# Editing an antibody Fv against ribosome-binding factor A

A tyrosine on a helix, surrounded by leucines, glutamates and a methionine, marked the site addressed on ribosome-binding factor A from Nitratiruptoraceae. The binder was an antibody Fv with heavy (HC) and light (LC) variable domains, each numbered sequentially. All structures and binding effects here were computed, not measured.

Target sequence: MKPSEIKRKRQASLLRELISEAVGQLDDERLHGITVTEVDVKKGGYDADVYIDKSFYSPEEQKEILKALKKAAPLLQSYCLEMSGWFKCPKFHFKFDELLDQQKKIEDLFAKIKEEK

Starting Fv: VH: DVQLQESGPSLVKPSQTLSLTCSVTGDVLSVKILSWIRKFPGNRLEYMGYVFEGVLINYNPSLKSRISITRDTSKNQYYLDLNSVTTEDTATYYCANLPKGYWGQGTLVTVSA VL: DIVLTQSPATLSVTPGNSVSLSCRASQSILILLHWYQQKSHESPRLLIKAITQRVSGIPSRFSGSGSGTDFTLSINSVETEDFGMYFCQQSSRAPFTFGGGTKLEIK

Backbone model:
């Protein structure tokens, strides 16, 4: 693994912890139950994707949560910069994690194939 | 350049509220997070809580029912309120901006009848 | 809560010798572990932030190392001005916590 990739993975791990704690402190009750599943710091370190567990949210709730997180993103970035002491902190792009949804679709497909026999 | 200074009573009676003020001077805009820490007799340090930008607030769970940290931006002051004190709350109290290493000089508060 | 255990509690050293102060965490800490010095009747002074980053103005004889649960503050060629209390502190997970301290004293 290249040194730059190791650095980004370490940054991502810290950002996951800092964002998780800060989101729970926001004065927006819709955000208090959010689980950050992964942070992906892009090459260059100017942008990061922040993935949220979708398991407990309707599609409409997901839209509202992403809108609220986008509004809060500058504050969260400022907090992470202050707490980390880094020279810069990536800009955050919040997304719902689709991985669990994909696993469930595969499981449902296998179950459906078995029933049709 | 930032200076932090704690002020408030040095003696508080049990069951009362301990109220302290942290005054920030110098480059006040550079202070985004303000923490309260206390040092007990015997050199044990306890992190009490912080406020970030007046928006994000975190309290030590051991104090959560008793503690309040607030800010008055017009006065560049932060406040600590600790309710229902006992003699075990006797300590030197500090305000600090931990990421930049700025600390007040500390103020000893004794809780005694 | 993450408990930080510092050892030894007291460390006696002759000026000119080198020492290492230990801080052990009850669970893994990412990178936000910090070291402070506190002399008698003074406020704590930040020495090292984020395990290894020496703060501006701190002499190069101070260095930090470690990962996971085990962290070390090293002082090469201790000077008389270095005697006092040393604390580790973590800000990786709330509530933030301090170690119990190591007293560095003259032998």
């Amino acid at each position: 693994m290249k040194p730059s990739e190791i650095k980004r993975k370490r940054q991502a791990s810290l950002l996951r912890e800092l964002i998780s704690e800060a989101v729970g402190q926001l004065d927006d009750e819709r955000l208090h139950g959010i689980t950050v599943t992964e942070v992906d710091v892009k090459k260059g370190g100017y942008d990061a994707d922040v993935y949220i567990d979708k398991s407990f949210y309707s599609p409409e709730e997901q839209k509202e949560i992403l809108k609220a997180l986008k509004k809060a993103a500058p504050l969260l970035q400022s907090y992470c910069l202050e707490m980390s002491g880094w020279f810069k902190c990536p800009k955050f792009h919040f997304k719902f994690d689709e991985l669990l949804d994909q696993q469930k679709k595969i499981e449902d497909l296998f179950a459906k194939i078995k029933e049709e026999k | 350049d930032v200076q932090l200074q704690e002020s408030g009573p040095s003696l508080v009676k049990p069951s009362q509220t301990l109220s302290l003020t942290c005054s920030v001077t110098g480059d006040v805009l550079s202070v985004k997070i303000l923490s309260w820490i206390r040092k007990f007799p015997g050199n044990r340090l306890e992190y009490m809580g912080y406020v970030f930008e007046g928006v994000l607030i975190n309290y030590n769970p051991s104090l959560k029912s008793r503690i309040s940290i607030t800010r008055d931006t017009s006065k560049n002051q932060y406040y600590l309120d600790l309710n229902s004190v006992t003699t075990e709350d006797t300590a030197t109290y500090y305000c600090a901006n931990l990421p930049k290493g700025y600390w007040g000089q500390g103020t000893l508060v004794t809780v005694s009848a | 809560d993450i408990v930080l255990t510092q050892s030894p509690a007291t460390l006696s050293v002759t000026p000119g010798n080198s020492v290492s102060l230990s801080c052990r965490a009850s669970q893994s800490i990412l990178i936000l572990l910090h070291w402070y010095q506190q002399k008698s009747h003074e406020s704590p002074r930040l020495l090292i932030k984020a395990i290894t980053q020496r703060v501006s103005g701190i002499p190069s004889r101070f260095s930090g190392s470690g990962s996971g649960t085990d962290f070390t503050l090293s002082i090469n060629s201790v000077e008389t001005e270095d005697f006092g209390m040393y604390f580790c502190q973590q800000s990786s997970r709330a509530p933030f916590t301090f170690g119990g301290g190591t007293k560095l004293e003259i032998k």

Each variant was built on the running best and compared with it. Residues labelled HC or LC, and all edits, belong to the binder; other residues belong to the target.

## LC L32Q

LC L32, in CDR-L1, packed against target L14. With glutamine introduced, predicted affinity fell, and the starting design was kept.

The glutamine still touched L14 and added a hydrogen bond to the M83 backbone, but LC I31 lost L14 and HC V55 lost L75. One polar bond apparently did not repay the reduced hydrophobic contact.

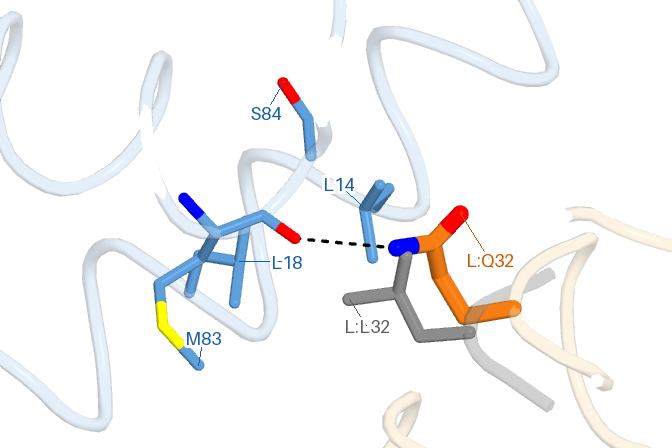
LC L32Q near target L14 and M83, with the old side chain gray, the new one orange and target residues blue. In every panel, a dashed line is a polar contact in that particular model; a bond that most other predictions lack is treated as absent in the text.

## HC F52M and HC L56I

In CDR-H2, HC F52 lay against target L75, S78, Y79 and E82, and HC L56 against Q25, L26, L75 and Y79. The modelled grip of the double variant loosened sharply, and it was dropped.

Isoleucine kept all four of the leucine's partners, whereas methionine reached only S78 and Y79. A salt bridge from LC R93 to E17 also disappeared, though new contacts formed elsewhere. Loss of the ring was a plausible cause, but the edits were not separated.

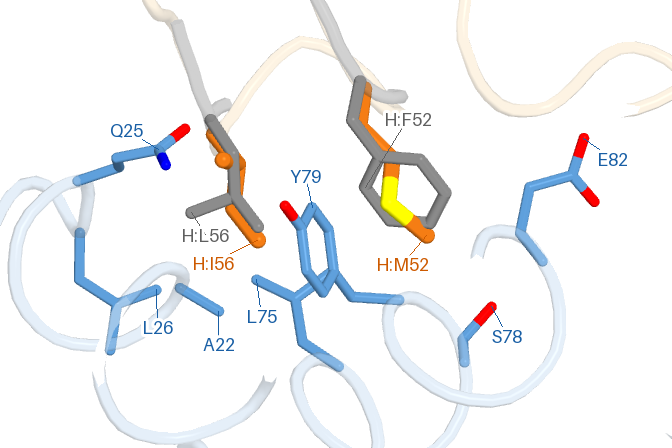
HC F52M and HC L56I with target Q25, L26, L75, S78, Y79 and E82.

## HC F52Q

HC F52, with its four partners along one target helix, was next changed alone, to glutamine. Predicted affinity decreased greatly relative to the running best, which stayed in place.

The variant could not be placed on the target with confidence. A flexible, polar side chain was probably a poor substitute for a flat hydrophobic face against L75 and Y79.

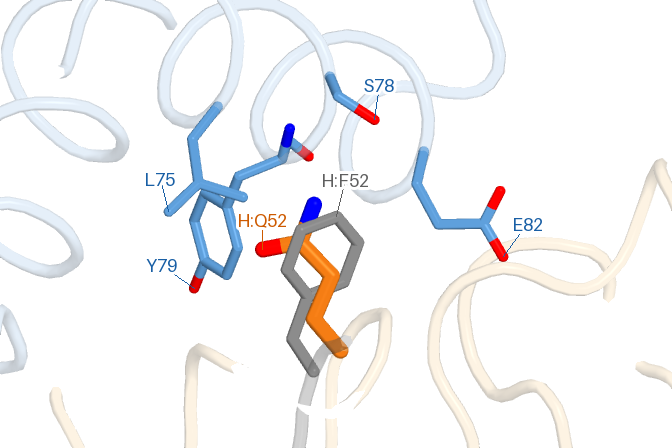
HC F52Q with target L75, S78, Y79 and E82.

## HC I33M

HC I33, in CDR-H1, touched target E82 and M83. Methionine was a predicted upgrade to binding, and this variant became the running best.

The new residue kept M83 and exchanged E82 for Y79. Its longer, unbranched chain probably reached the tyrosine ring more easily, a better partner for a nonpolar group than a glutamate.

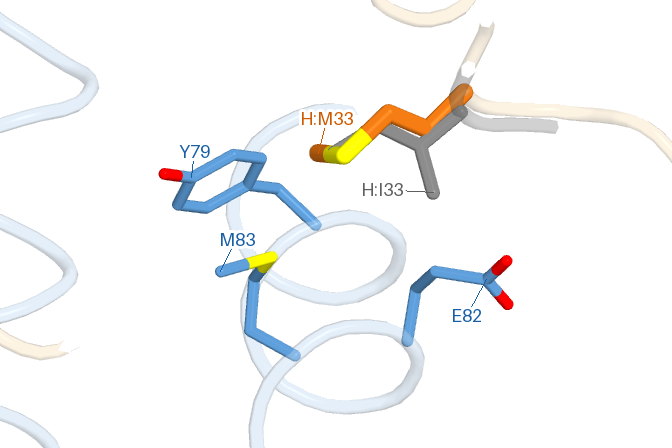
HC I33M with target Y79, E82 and M83.

## HC F52V

Valine replaced the HC F52 ring that spanned target L75 to E82. Computed affinity worsened greatly, and the edit was discarded.

No reliable bound arrangement emerged. Since valine is nonpolar, hydrophobicity alone seemed insufficient here; size and shape probably mattered too.

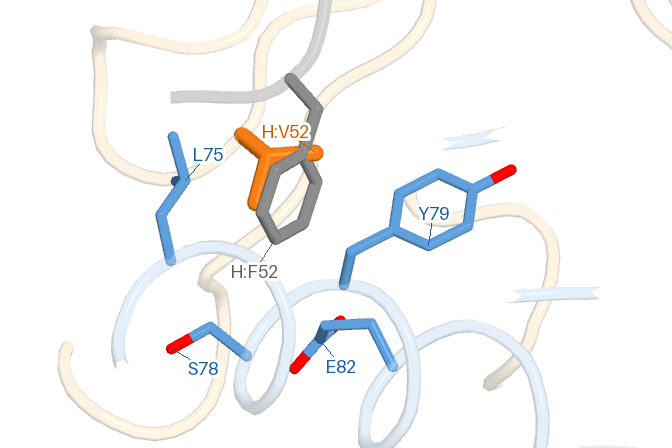
HC F52V with target L75, S78, Y79 and E82.

## LC I31L and LC L33F

In CDR-L1, LC I31 packed against target L14, while LC L33 made no lasting contact with the target. The predicted grip of this variant tightened, and both edits were carried forward.

LC L31 still met L14, LC F33 stayed off the target, and LC S92 gained a hydrogen bond to E17. A small adjustment of the light-chain loops may have helped, but neither edit could be credited individually.

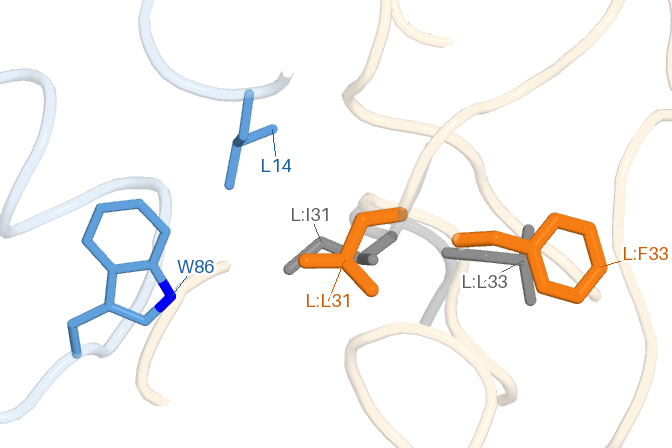
LC I31L and LC L33F with target L14 and W86.

## HC V55Y and LC S92P

HC V55 touched target L75, and LC S92, in CDR-L3, hydrogen-bonded to E17. With tyrosine and proline introduced, predicted affinity held roughly steady, and the running best was retained.

The tyrosine still touched only L75, while proline traded the hydrogen bond for packing against E17, L18 and E21. LC R93 bridged to E17 and LC L32 reached M83, but HC E53 lost its contact with L75. Gains and losses may have cancelled.

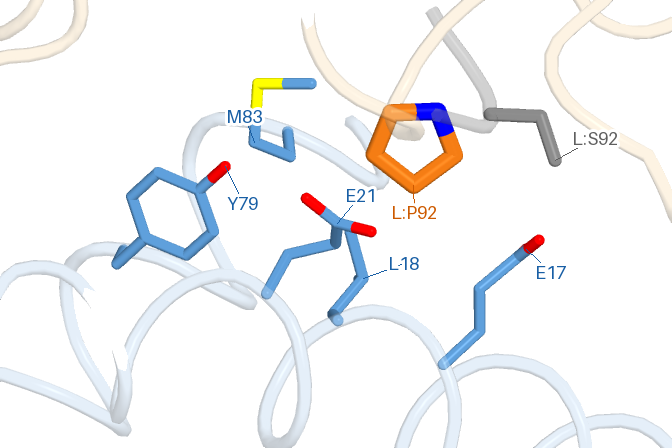
LC S92P with target E17, L18 and E21.

## HC L56P

HC L56, nestled among target Q25, L26, L75 and Y79, became proline. Modelled affinity decreased steeply relative to the running best, and the edit was not kept.

Proline touched only L26 and D27. The hydrogen bond from HC Y50 to Y79 vanished, as did the contacts of HC E53 with L75 and LC L30 with L14. Proline's short ring and restricted backbone probably both left the hydrophobic patch uncovered and disturbed CDR-H2.

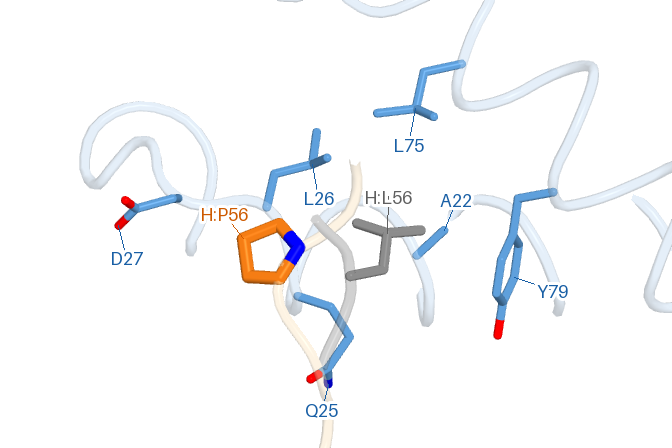
HC L56P with target Q25, L26, D27, L75 and Y79.

## HC F52I

Isoleucine took the place of HC F52, which had covered target L75, S78, Y79 and E82. This was a large predicted downgrade to binding, so the phenylalanine stayed.

Isoleucine reached only Y79. Despite some new contacts elsewhere, HC M33 and HC Y50 lost their packing and hydrogen bond, respectively, with Y79, and HC V55 lost L75. The ring thus appeared to position its neighbors as well as cover the helix.

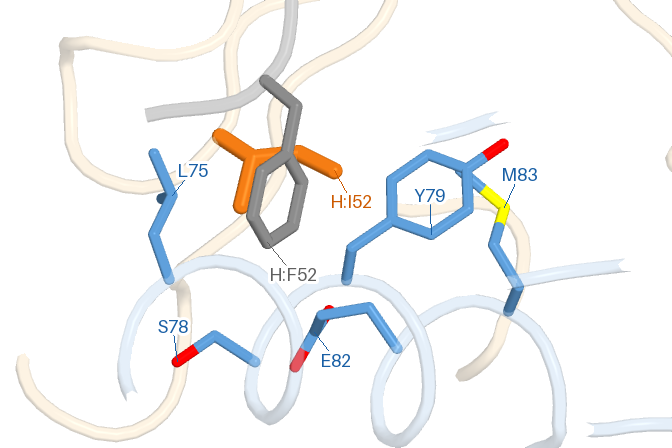
HC F52I with target L75, S78, Y79 and E82.

## HC M33V and HC Y50W

HC M33 packed against target Y79 and M83, and HC Y50, in CDR-H2, hydrogen-bonded to Q25 and Y79 while also packing against Y79. Predicted affinity for the pair of edits worsened greatly, and neither was kept.

Valine touched E82 and M83, as the original isoleucine had, and missed Y79. Tryptophan still lay against Y79 but made neither hydrogen bond. Shorter reach, a bulkier ring or the missing hydroxyl could each have contributed.

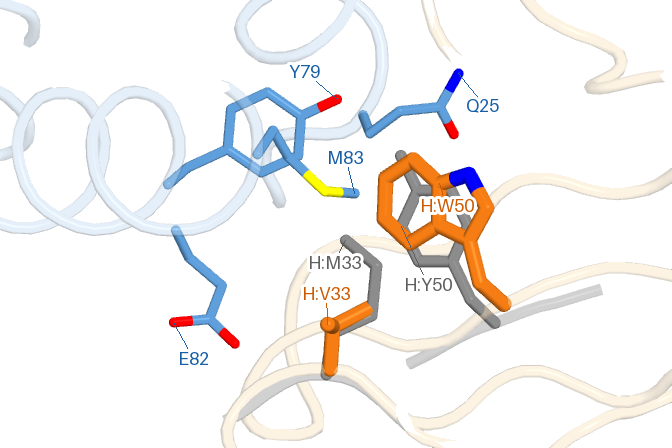
HC M33V and HC Y50W with target Q25, Y79, E82 and M83.

## LC S92L

LC S92, the hydrogen-bond partner of target E17, became leucine. The modelled grip neither tightened nor loosened appreciably, and serine was retained.

Leucine packed against E17, LC R93 formed a salt bridge to it, LC L32 reached M83 and the LC A94 backbone bonded to E21, while LC L31 lost L14. As with proline, the serine's bond seemed replaceable by other contacts.

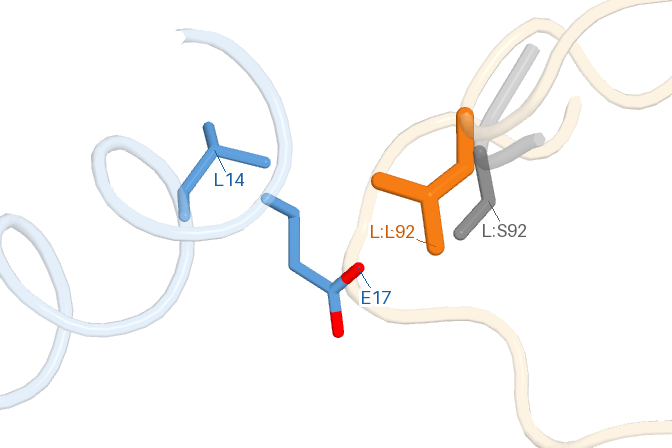
LC S92L with target L14 and E17.

## HC L56F and LC L31I

HC L56 contacted target Q25, L26, L75 and Y79, and LC L31 contacted L14. With phenylalanine introduced at the first and isoleucine restored at the second, predicted affinity fell, and the variant was set aside.

Phenylalanine kept all four partners and added A22, and isoleucine still touched L14, but HC E53 lost L75. The contacts did not clearly explain the decline, which could have come from either edit.

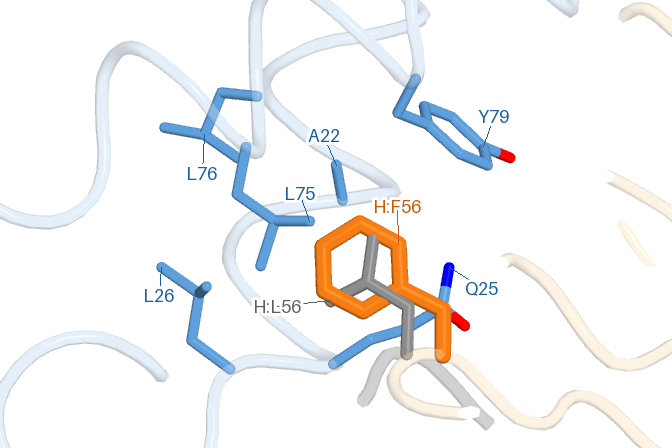
HC L56F with target A22, Q25, L26, L75 and Y79.

## HC P99R and LC L31W

HC P99, in CDR-H3, rested against target E82, and LC L31 against L14. With arginine and tryptophan in their places, computed affinity dropped far below that of the running best, and both edits were discarded.

Arginine packed against E82 and hydrogen-bonded to its backbone, while tryptophan touched L14 and W86. However, HC K100 lost its salt bridge to E82, and LC L30 lost S13 and L14. Each large side chain may have displaced a useful neighbor.

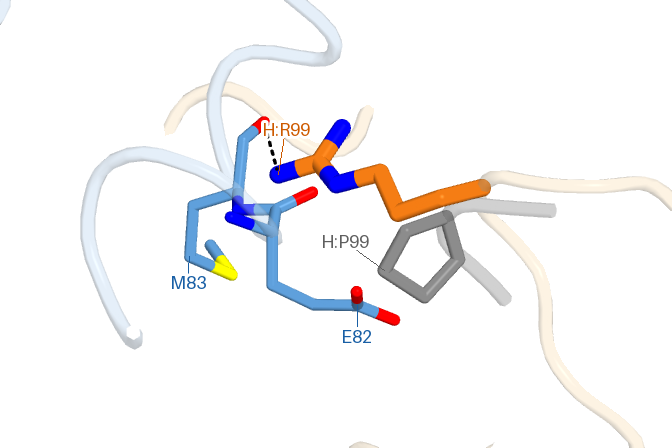
HC P99R with target E82 and M83.

## LC A94T

LC A94, in CDR-L3, only grazed target E21 in the running best. Threonine was a predicted upgrade to binding and was carried forward.

The threonine hydrogen-bonded to E21 through both its backbone and its side chain. Its hydroxyl probably supplied a donor for the carboxylate that alanine lacked, with little added bulk.

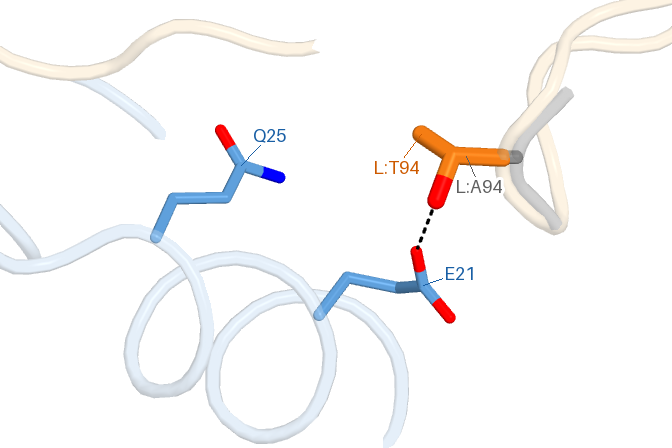
LC A94T with target E21 and Q25.

## HC L56F and LC S92N

HC L56 lay among target Q25, L26, L75 and Y79, and LC S92 bonded to E17. Predicted affinity worsened with phenylalanine and asparagine, leaving the running best unchanged.

Asparagine preserved the E17 bond, and phenylalanine again added A22. HC M33 gained E82 and LC L30 exchanged L14 for E17, while HC Y50 lost its packing against Q25 and HC E53 lost L75. Two declines sharing HC L56F suggested that the ring crowded its neighbors, although it was never tested alone.

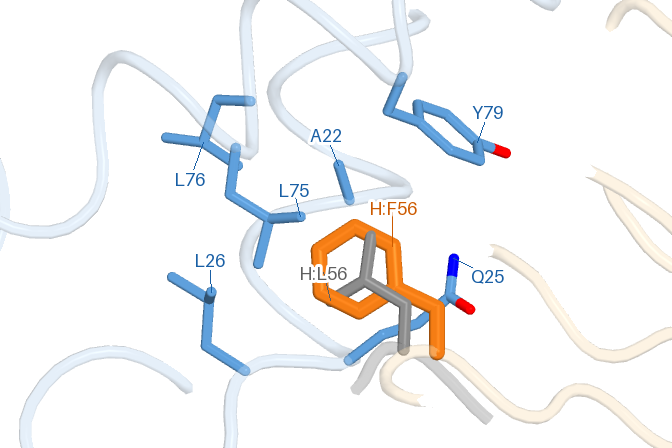
HC L56F with target A22, Q25, L26, L75 and Y79.

## HC Y50F and HC L56Y

HC Y50 packed against and hydrogen-bonded to target Q25 and Y79, both of which HC L56 touched along with L26 and L75. The predicted grip of the double variant was essentially unchanged, and it was not adopted.

Phenylalanine kept only the packing against Y79, and tyrosine gained A22 but lost L75. HC N58 and LC T94 formed new hydrogen bonds to Q25, possibly compensating for the lost hydroxyl. A ring at HC 56 was therefore tolerable in at least this combination.

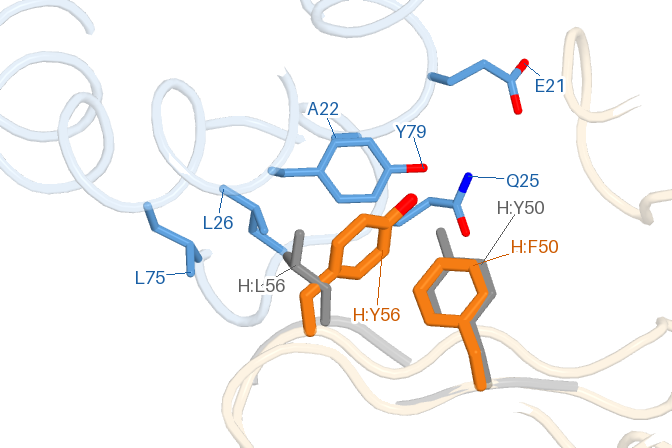
HC Y50F and HC L56Y with target A22, Q25, L26, L75 and Y79.

## HC F52S and HC I57L

HC F52 covered target L75, S78, Y79 and E82, whereas HC I57 only brushed Q25. With serine and leucine introduced, predicted affinity fell sharply, and the variant was dropped.

The model gave no dependable placement of the complex. The single edits at HC 52 made loss of the ring the likelier cause, though a contribution from HC I57L could not be excluded.

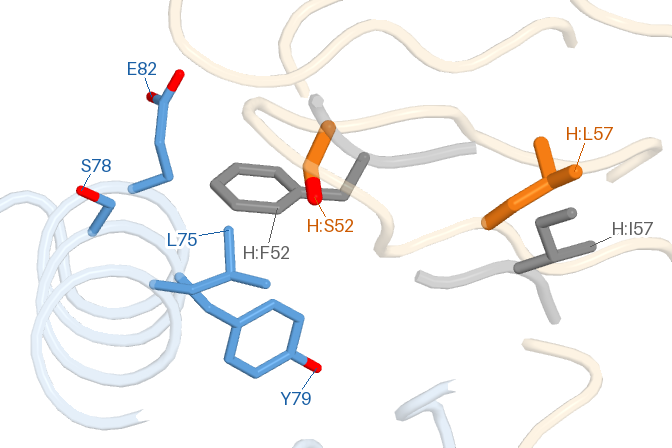
HC F52S and HC I57L with target L75, S78, Y79 and E82.

## The resulting design

The best design overall carried HC I33M, LC I31L, LC L33F and LC A94T. It was predicted to bind far better than the starting Fv, and its interface was modelled with confidence.

Final Fv: VH: DVQLQESGPSLVKPSQTLSLTCSVTGDVLSVKMLSWIRKFPGNRLEYMGYVFEGVLINYNPSLKSRISITRDTSKNQYYLDLNSVTTEDTATYYCANLPKGYWGQGTLVTVSA VL: DIVLTQSPATLSVTPGNSVSLSCRASQSILLLFHWYQQKSHESPRLLIKAITQRVSGIPSRFSGSGSGTDFTLSINSVETEDFGMYFCQQSSRTPFTFGGGTKLEIK

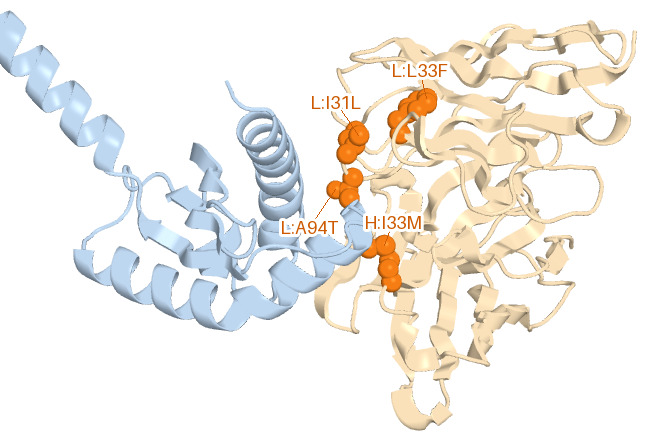
The final complex, with the target pale blue, the binder pale orange and side chains that differ from the start as orange spheres.

## What the target wants from a binder

The predictions favored close hydrophobic coverage of target Y79 and its neighbors. Phenylalanine at HC 52, spanning L75 to E82, was the clearest requirement. They also favored methionine at HC 33 to reach Y79 and M83, and leucine at HC 56 against L26, L75 and Y79. Tyrosine at HC 50 supplied a ring and hydrogen bonds, although its hydroxyl was dispensable in one combination.

Elsewhere, the favored design placed leucines at LC 30 to 32 against L14 and met the glutamates with polar partners: a small hydroxyl at LC 94 for E21, and the lysine at HC 100 for E82. LC 92, facing E17, tolerated varied side chains.

The predictions argued against non-aromatic replacements at HC 52, proline at HC 56 and glutamine at LC 32. Less certainly, because these came in paired edits, they disfavored phenylalanine at HC 56, valine at HC 33 and bulky residues at HC 50, HC 99 and LC 31. An added contact generally did not help when neighboring residues lost theirs.